Side-chain edits in a minibinder against an Acetobacter XRE family regulator

The target is an XRE family transcriptional regulator from Acetobacter, or possibly one domain of it.

Target sequence: MPVPAIKTAVKEALKRIGGIDAAASIVRVGRSQLSDYGNRNSPQIVPVDVAVVLDNCAQSPLILAAMAHAEGFGLVPLHFGEGHIPKDMAKFAGEASLTIQRGFEALEDQRIDVHEAQELIRCLGNVILVSQHMQGTLGKIVSANKPHIVSENPEAGAA

Starting binder sequence: NRKLEEAEKLIEAFIELIEKAFKLSQLIIRIAEEQESGEDGDDEEEKELIQELKEMFRDLGELTEEFFQMSKEFFSQ

Computed backbone of the complex, before any changes:
């Protein structure tokens, strides 16, 4: 577990929020604890609920990304604004990746048995369903929205 | 204007992905039905169909990655 990378991400999140004092006003922990979470010489590690609040206030998933990279994963945004496109994109990415992996695994022996075929067809159906929802959602955004800057929600808050 | 045009490109990319997924499903059904019948007819044709299926899965993977790059650029503006 790359604890130093997580602590570096905490320091960057605090910087983007405006410093430790600003962050302390929106999380359940104090200045001393926040300083320790970003200090590589401290054994204190940021709690996950505080990490979510810090990332939200920094408007970037810095701490989450450090965790994902440590586990060999990347991130897919769930929210692109007030619509549900990011959630649908994350579901699509999961379904597509699984389907591709299962497809190549099933084809290693140049055969597809009935159970593998049924599973692949269900996976592809899920990809199609999510894609159709996203196409519809994007079509609504195109039809309803002229060039317009969509605000992110900066108040995801102190829990 | 430009953001609308980029959103339309994303929609077109989704249409292409959906079409590819449908074609994949149809080919899988055809191969599974032929294998279920137990007929070892034209082995060369079956090998060609399986190779086509592998190529379509690879294409789906490439389209998925391209779509995520387009999405990241679109929503970072």
């Amino acid at each position: 577990m790359p604890v130093p990378a997580i602590k570096t991400a905490v320091k960057e999140a605090l910087k983007r929020i405006g410093g430790i004092d600003a962050a302390a006003s929106i999380v359940r922990v104090g200045r001393s604890q926040l300083s320790d979470y970003g200090n590589r010489n401290s054994p204190q590690i940021v709690p996950v609920d505080v990490a979510v609040v810090l990332d939200n206030c920094a408007q970037s998933p810095l701490i989450l990304a450090a965790m994902a990279h440590a586990e060999g994963f990347g991130l897919v945004p769930l929210h692109f604004g007030e619509g549900h496109i990011p959630k649908d994109m994350a579901k699509f990415a999961g379904e597509a990746s699984l389907t591709i992996q299962r497809g190549f695994e099933a084809l290693e022996d140049q055969r597809i048995d009935v159970h593998e075929a049924q599973e692949l067809i269900r996976c592809l159906g899920n990809v199609i369903l999510v894609s159709q929802h996203m196409q519809g959602t994007l079509g609504k955004i195109v039809s309803a929205n002229k060039p317009h800057i969509v605000s992110e929600n900066p108040e995801a808050g102190a829990a | 204007n430009r953001k609308l045009e980029e959103a339309e490109k994303l929609i077109e990319a989704f249409i292409e992905l959906i079409e590819k997924a449908f074609k994949l499903s149809q080919l899988i059904i055809r191969i599974a039905e032929e294998q279920e019948s137990g007929e070892d007819g034209d082995d060369e044709e079956e090998k060609e169909l399986i190779q086509e299926l592998k190529e379509m899965f690879r294409d789906l993977g490439e389209l998925t990655e391209e779509f995520f790059q387009m999405s990241k650029e679109f929503f970072s503006q």

Binding was never measured, and every structure and outcome described here is a computational prediction.

The first design combines Q35L and T64E. Gln35, in the binder's first helix, grazes target Arg111 and Ile112, while Thr64, in its second, rests against target Phe92 and Ala96. The pair is predicted to weaken binding, and the starting design remains the running best. The variant cannot be placed reliably on the target. A charge against a nonpolar surface is a plausible cause, although the edits are not tested separately.

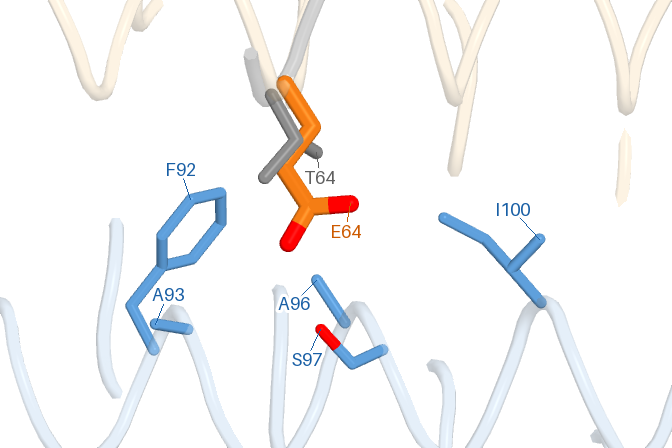
T64E near target Phe92 and Ala96, superposed on the earlier pose, with the old side chain gray, the new one orange and target residues blue. Here and below, any dashes link polar atoms that lie close in one sampled model; the discussion ignores those that don't recur across predictions.

The next design carries N1T and I11V. The binder's terminal Asn1 has no stable partner, and Ile11, in the first helix, meets target Leu138. Predicted binding holds steady, so neither edit is kept. Thr1 stays free and Val11 still reaches Leu138, suggesting that a smaller hydrophobic side chain suffices.

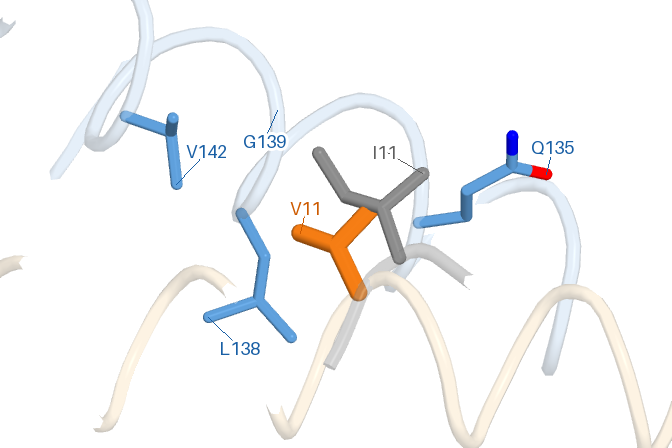
I11V beside target Leu138 and Val142.

I11K changes the same binder residue, the isoleucine against target Leu138. Of the two designs, the running best is the better predicted binder. No dependable complex emerges with lysine, probably because this nonpolar contact accepts valine but cannot compensate for burying a charge.

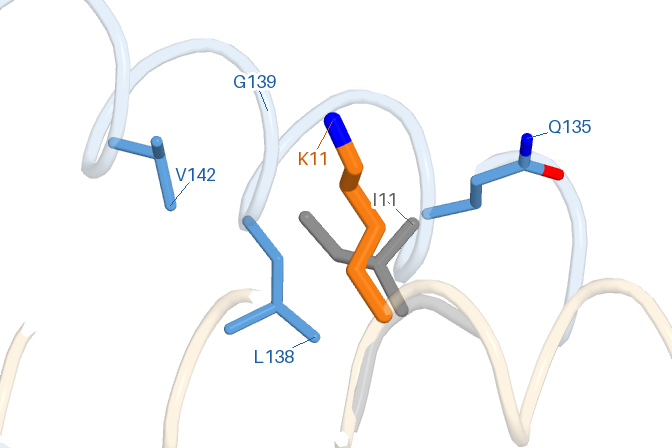
I11K near target Leu138 and Val142, superposed on the earlier pose.

L4I alters the start of the binder's first helix, where Leu4 brushes target Val142, Asn145 and Lys146. The edit is neutral for predicted binding and is dropped. Ile4 lies against Asn145 and Lys146, but contact at this edge apparently adds little.

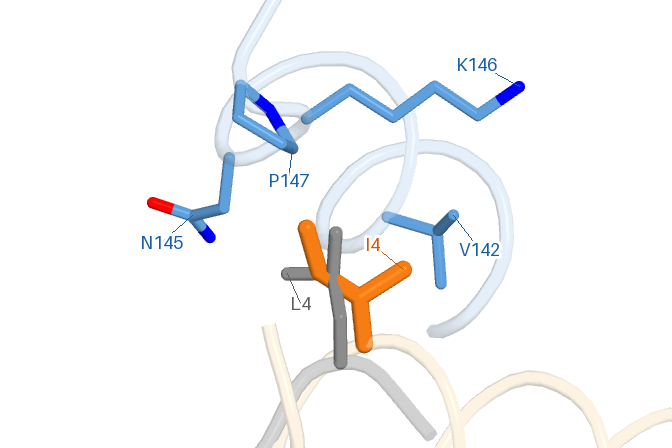
L4I beside target Val142, Asn145 and Lys146.

I50E and F68N both fall in the binder's second helix, where Ile50 touches target Gln110 and Phe68 covers target Met89, Phe92 and Ala93. Modelled binding deteriorates, and the pair is discarded. The variant's placement is uncertain. Both edits exchange a hydrophobic side chain for a polar one, so either could be responsible.

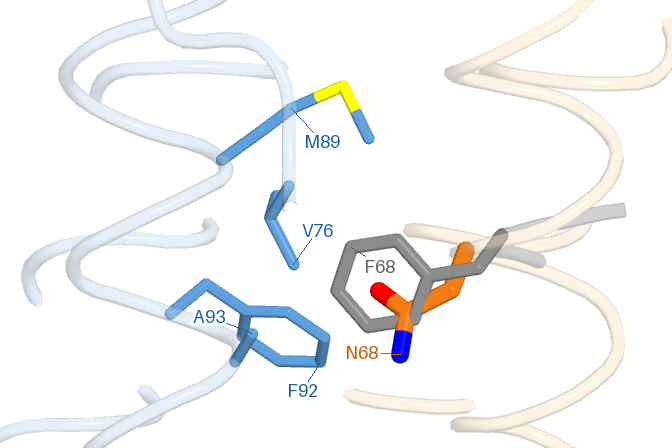
F68N near target Met89, Phe92 and Ala93, superposed on the earlier pose.

L17T replaces a leucine in the binder's first helix that leans on target Phe92. The variant is predicted to bind better and becomes the running best. Thr17 keeps that contact. Elsewhere, binder Gln35 gains a hydrogen bond to the backbone of target Gln110 and a contact with Arg111, while binder Phe57 loses target Leu120. A smaller residue may let the helix settle differently, though the local contacts do not explain the gain.

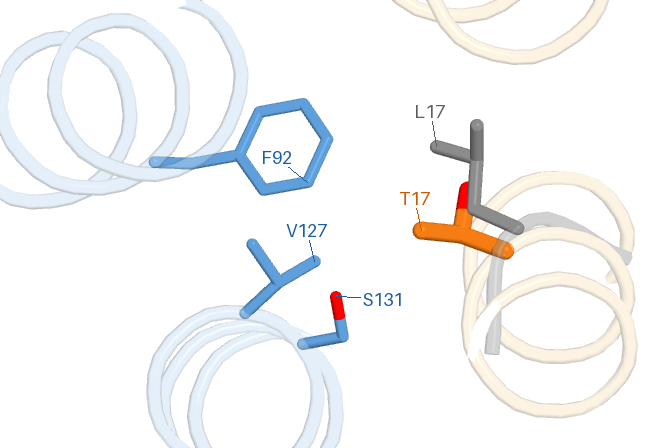
L17T beside target Phe92, Val127 and Ser131, with the old binder superposed on the new pose.

The following design combines T17W, F22I and I50L. Binder Thr17 touches target Phe92, Phe22 meets target His69 and Ile128, and Ile50 meets target Gln110. The combination is predicted to be much weaker and is set aside. It yields no trustworthy pose. Tryptophan may crowd a site that suits threonine, but the other edits could contribute.

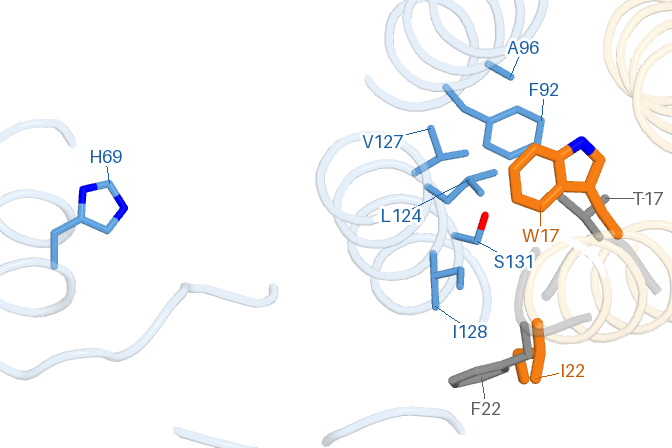
T17W and F22I among target His69, Phe92 and Ile128.

E33Q, E36K and F75L come together. In the binder's first helix, Glu33 has no lasting partner and Glu36 skims target Val114; at the end of the second, Phe75 contacts target Ile85 and Pro86. Predicted binding improves, and all three edits enter the running best. Leu75 keeps both partners and adds target Met89, while binder Phe74 gains target Leu138 and Phe67 loses Met89. Gln33 and Lys36 make no stable contact. Either a better hydrophobic fit or the reduced negative charge could explain the result.

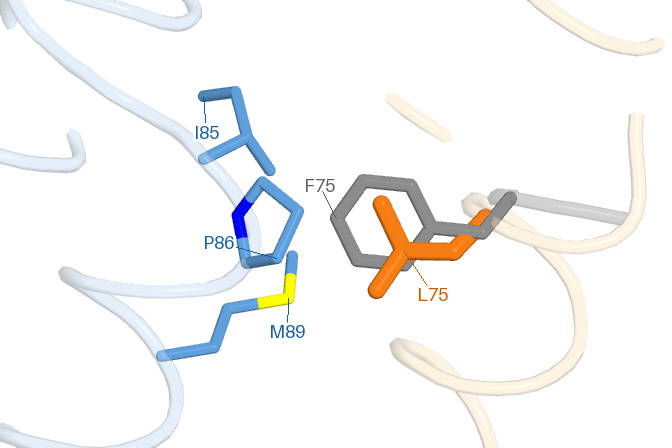
F75L beside target Ile85, Pro86 and Met89.

F57S alters the middle of the binder's second helix, where the ring lies across target Thr99, Gly103, Phe104 and Leu107. The running best is by far the better predicted binder. The variant finds no reliable position. Glycine, having no side chain, leaves room on the target helix that a ring can fill and serine probably cannot.

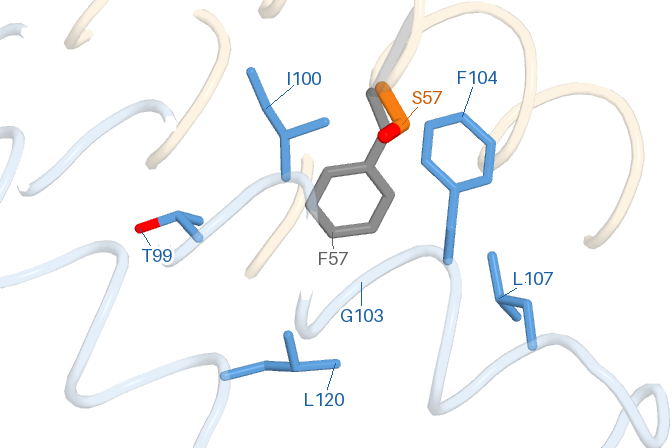
F57S near target Gly103, Phe104 and Leu107, superposed on the earlier pose.

E8D shortens a glutamate in the binder's first helix that rests on target Val142. The edit is computed to be neutral and is not retained. Asp8 keeps the charge but only grazes the valine, so close contact here seems dispensable.

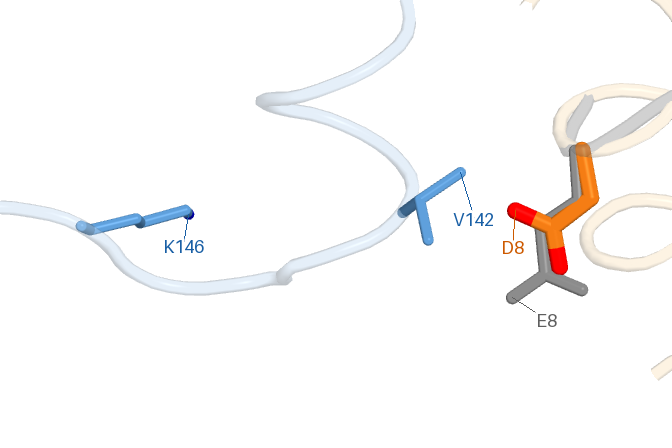
E8D beside target Val142 and Lys146.

F57N again replaces the binder ring that covers target Thr99, Gly103, Phe104 and Leu107. Predicted binding falls sharply, leaving the running best unchanged. The complex is again poorly defined. Asparagine is larger than serine, but presumably still too small and polar for this surface.

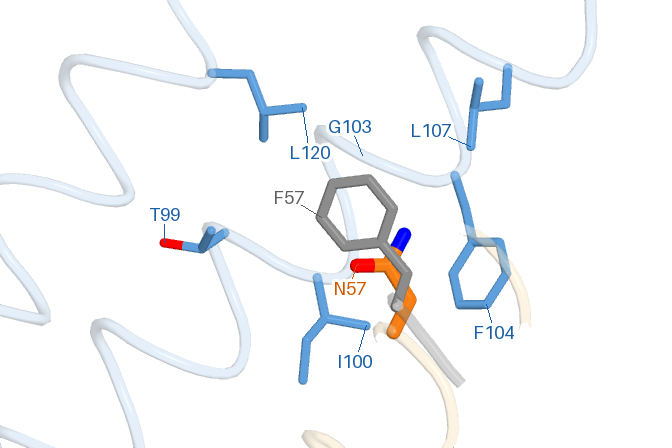
F57N near target Gly103, Phe104 and Leu107.

L4M and E8K change neighboring turns of the binder's first helix, both in contact with target Val142. The comparison strongly favors the running best as the predicted binder. Both new residues still touch Val142, and Met4 adds target Asn145, so the contacts do not explain the loss. Repulsion between Lys8 and nearby target Lys146 is possible, but untested in isolation.

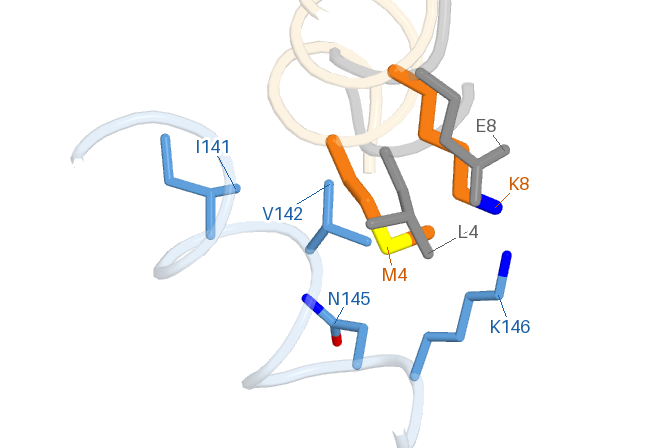
L4M and E8K beside target Val142, Asn145 and Lys146.

F22W and I29M also lie in the binder's first helix, where Phe22 now only brushes target Ile128 and Ile29 contacts target Ile121. The pair is neutral in the prediction and is left behind. Trp22 reaches target Gly72 and Met29 retains Ile121, suggesting that both sites have room for other hydrophobic shapes.

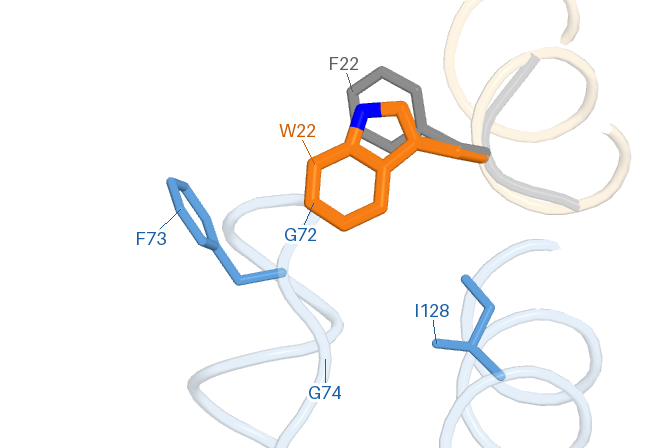
F22W beside target Gly72 and Ile128.

K54T and F67I modify the binder's second helix, where Lys54 lies against target Phe104 and Leu107, and Phe67 against target Phe92. Predicted binding improves greatly, making this the running best. Thr54 only skims its partners, while Ile67 contacts both Met89 and Phe92. Binder Ile50 gains target Leu107, Phe57 trades target Thr99 for Leu120, and Gln35 loses its hydrogen bond. The helix may seat better with compact side chains, though neither edit can take sole credit.

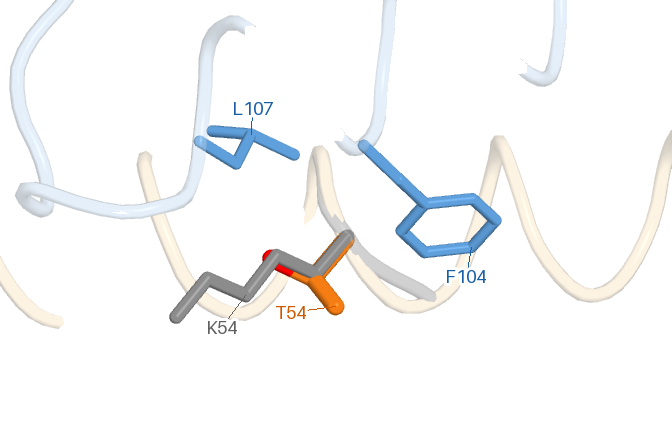
K54T beside target Phe104 and Leu107, with the old binder superposed on the new pose.

Another design joins I15N, K36T and F57T. Binder Ile15 contacts target Gln135; Lys36 now touches target Ser25 and hydrogen-bonds to the backbone of Ala24; and Phe57 covers target Gly103, Phe104, Leu107 and Leu120. The running best is expected to bind far better and stays. Asn15 just reaches Gln135, Thr36 has no stable partner, and Thr57 meets only target Ile100 and Phe104. Given the serine and asparagine results, losing the ring is probably a major cause.

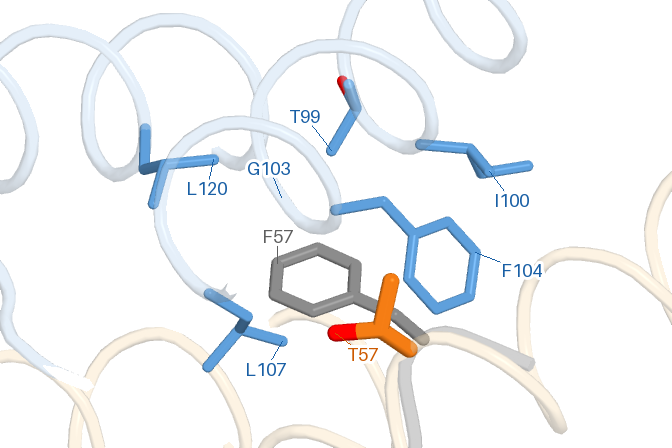
F57T among target Ile100, Phe104, Leu107 and Leu120.

I28L and I29L alter adjacent residues of the binder's first helix. Ile28 contacts target Ala117, Leu120 and Ile121, and Ile29 contacts target Ile17, Ala22, Cys57 and Ile121. The pair is predicted to be neutral and is not adopted. Leu28 keeps its partners, whereas Leu29 keeps only Ile121, and binder Ile31 and Gln35 gain contacts along target Ile112 to Val114. Hydrophobic character seems to matter more here than branching.

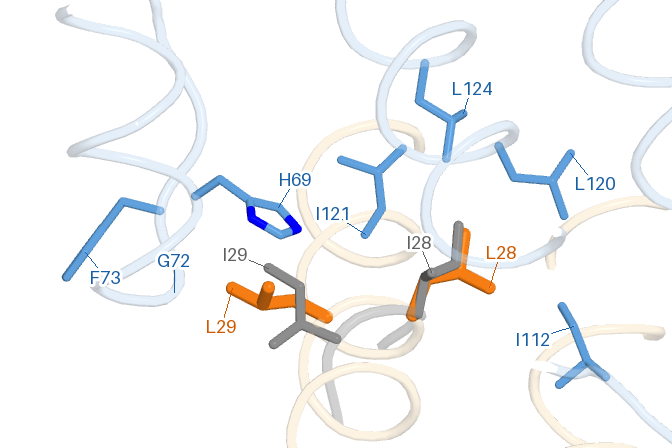
I28L and I29L near target Leu120 and Ile121, with the old binder superposed on the new pose.

T54R lengthens the binder threonine that skims target Phe104 and Leu107. Modelled binding is essentially unchanged, and threonine stays. Arg54 rests on Leu107, while binder Phe57 loses that contact. Tolerance of a long, charged residue hints that the earlier gain owes more to F67I than to removing the lysine.

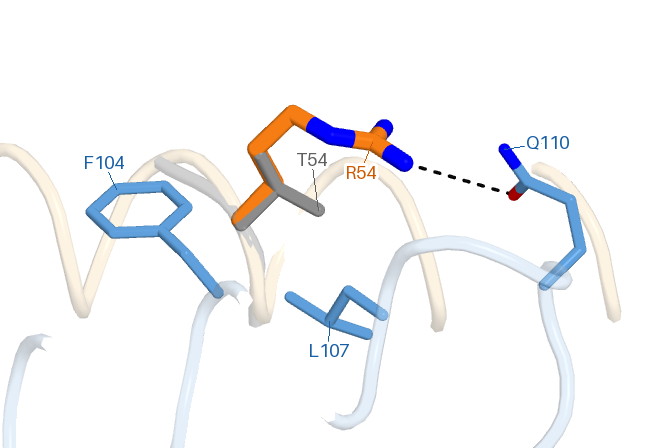
T54R beside target Phe104, Leu107 and Gln110.

The best design overall therefore carries L17T, E33Q, E36K, K54T, F67I and F75L. It is predicted to bind far better than the starting design, with a confidently modelled interface.

Final binder sequence: NRKLEEAEKLIEAFIETIEKAFKLSQLIIRIAQEQKSGEDGDDEEEKELIQELTEMFRDLGELTEEIFQMSKEFLSQ

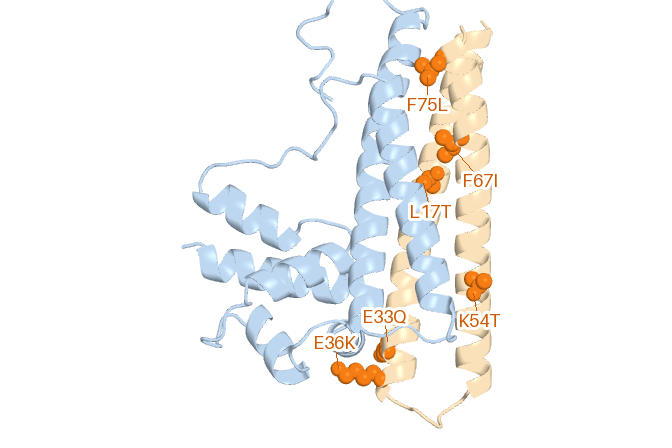
The final complex, with the target pale blue, the binder pale orange and side chains that differ from the start as orange spheres.

The predictions favor a largely hydrophobic face spanning both binder helices. The clearest requirement is at binder position 57, where phenylalanine covers target Gly103, Phe104, Leu107 and Leu120, and small polar replacements fare badly. Position 11 favors isoleucine or valine against target Leu138, and positions 28 and 29 accept aliphatic residues around target Ile121. Around target Met89 and Phe92, the favored arrangement pairs the binder's unedited Phe14 with compact Thr17 and Ile67, while Leu75 covers target Ile85 and Pro86. Binder positions 4, 22 and 54 tolerate some variation. The predictions argue against lysine at 11 and, less certainly because these edits came with others, against glutamate at 50 or 64, asparagine at 68, tryptophan at 17 and lysine at 8.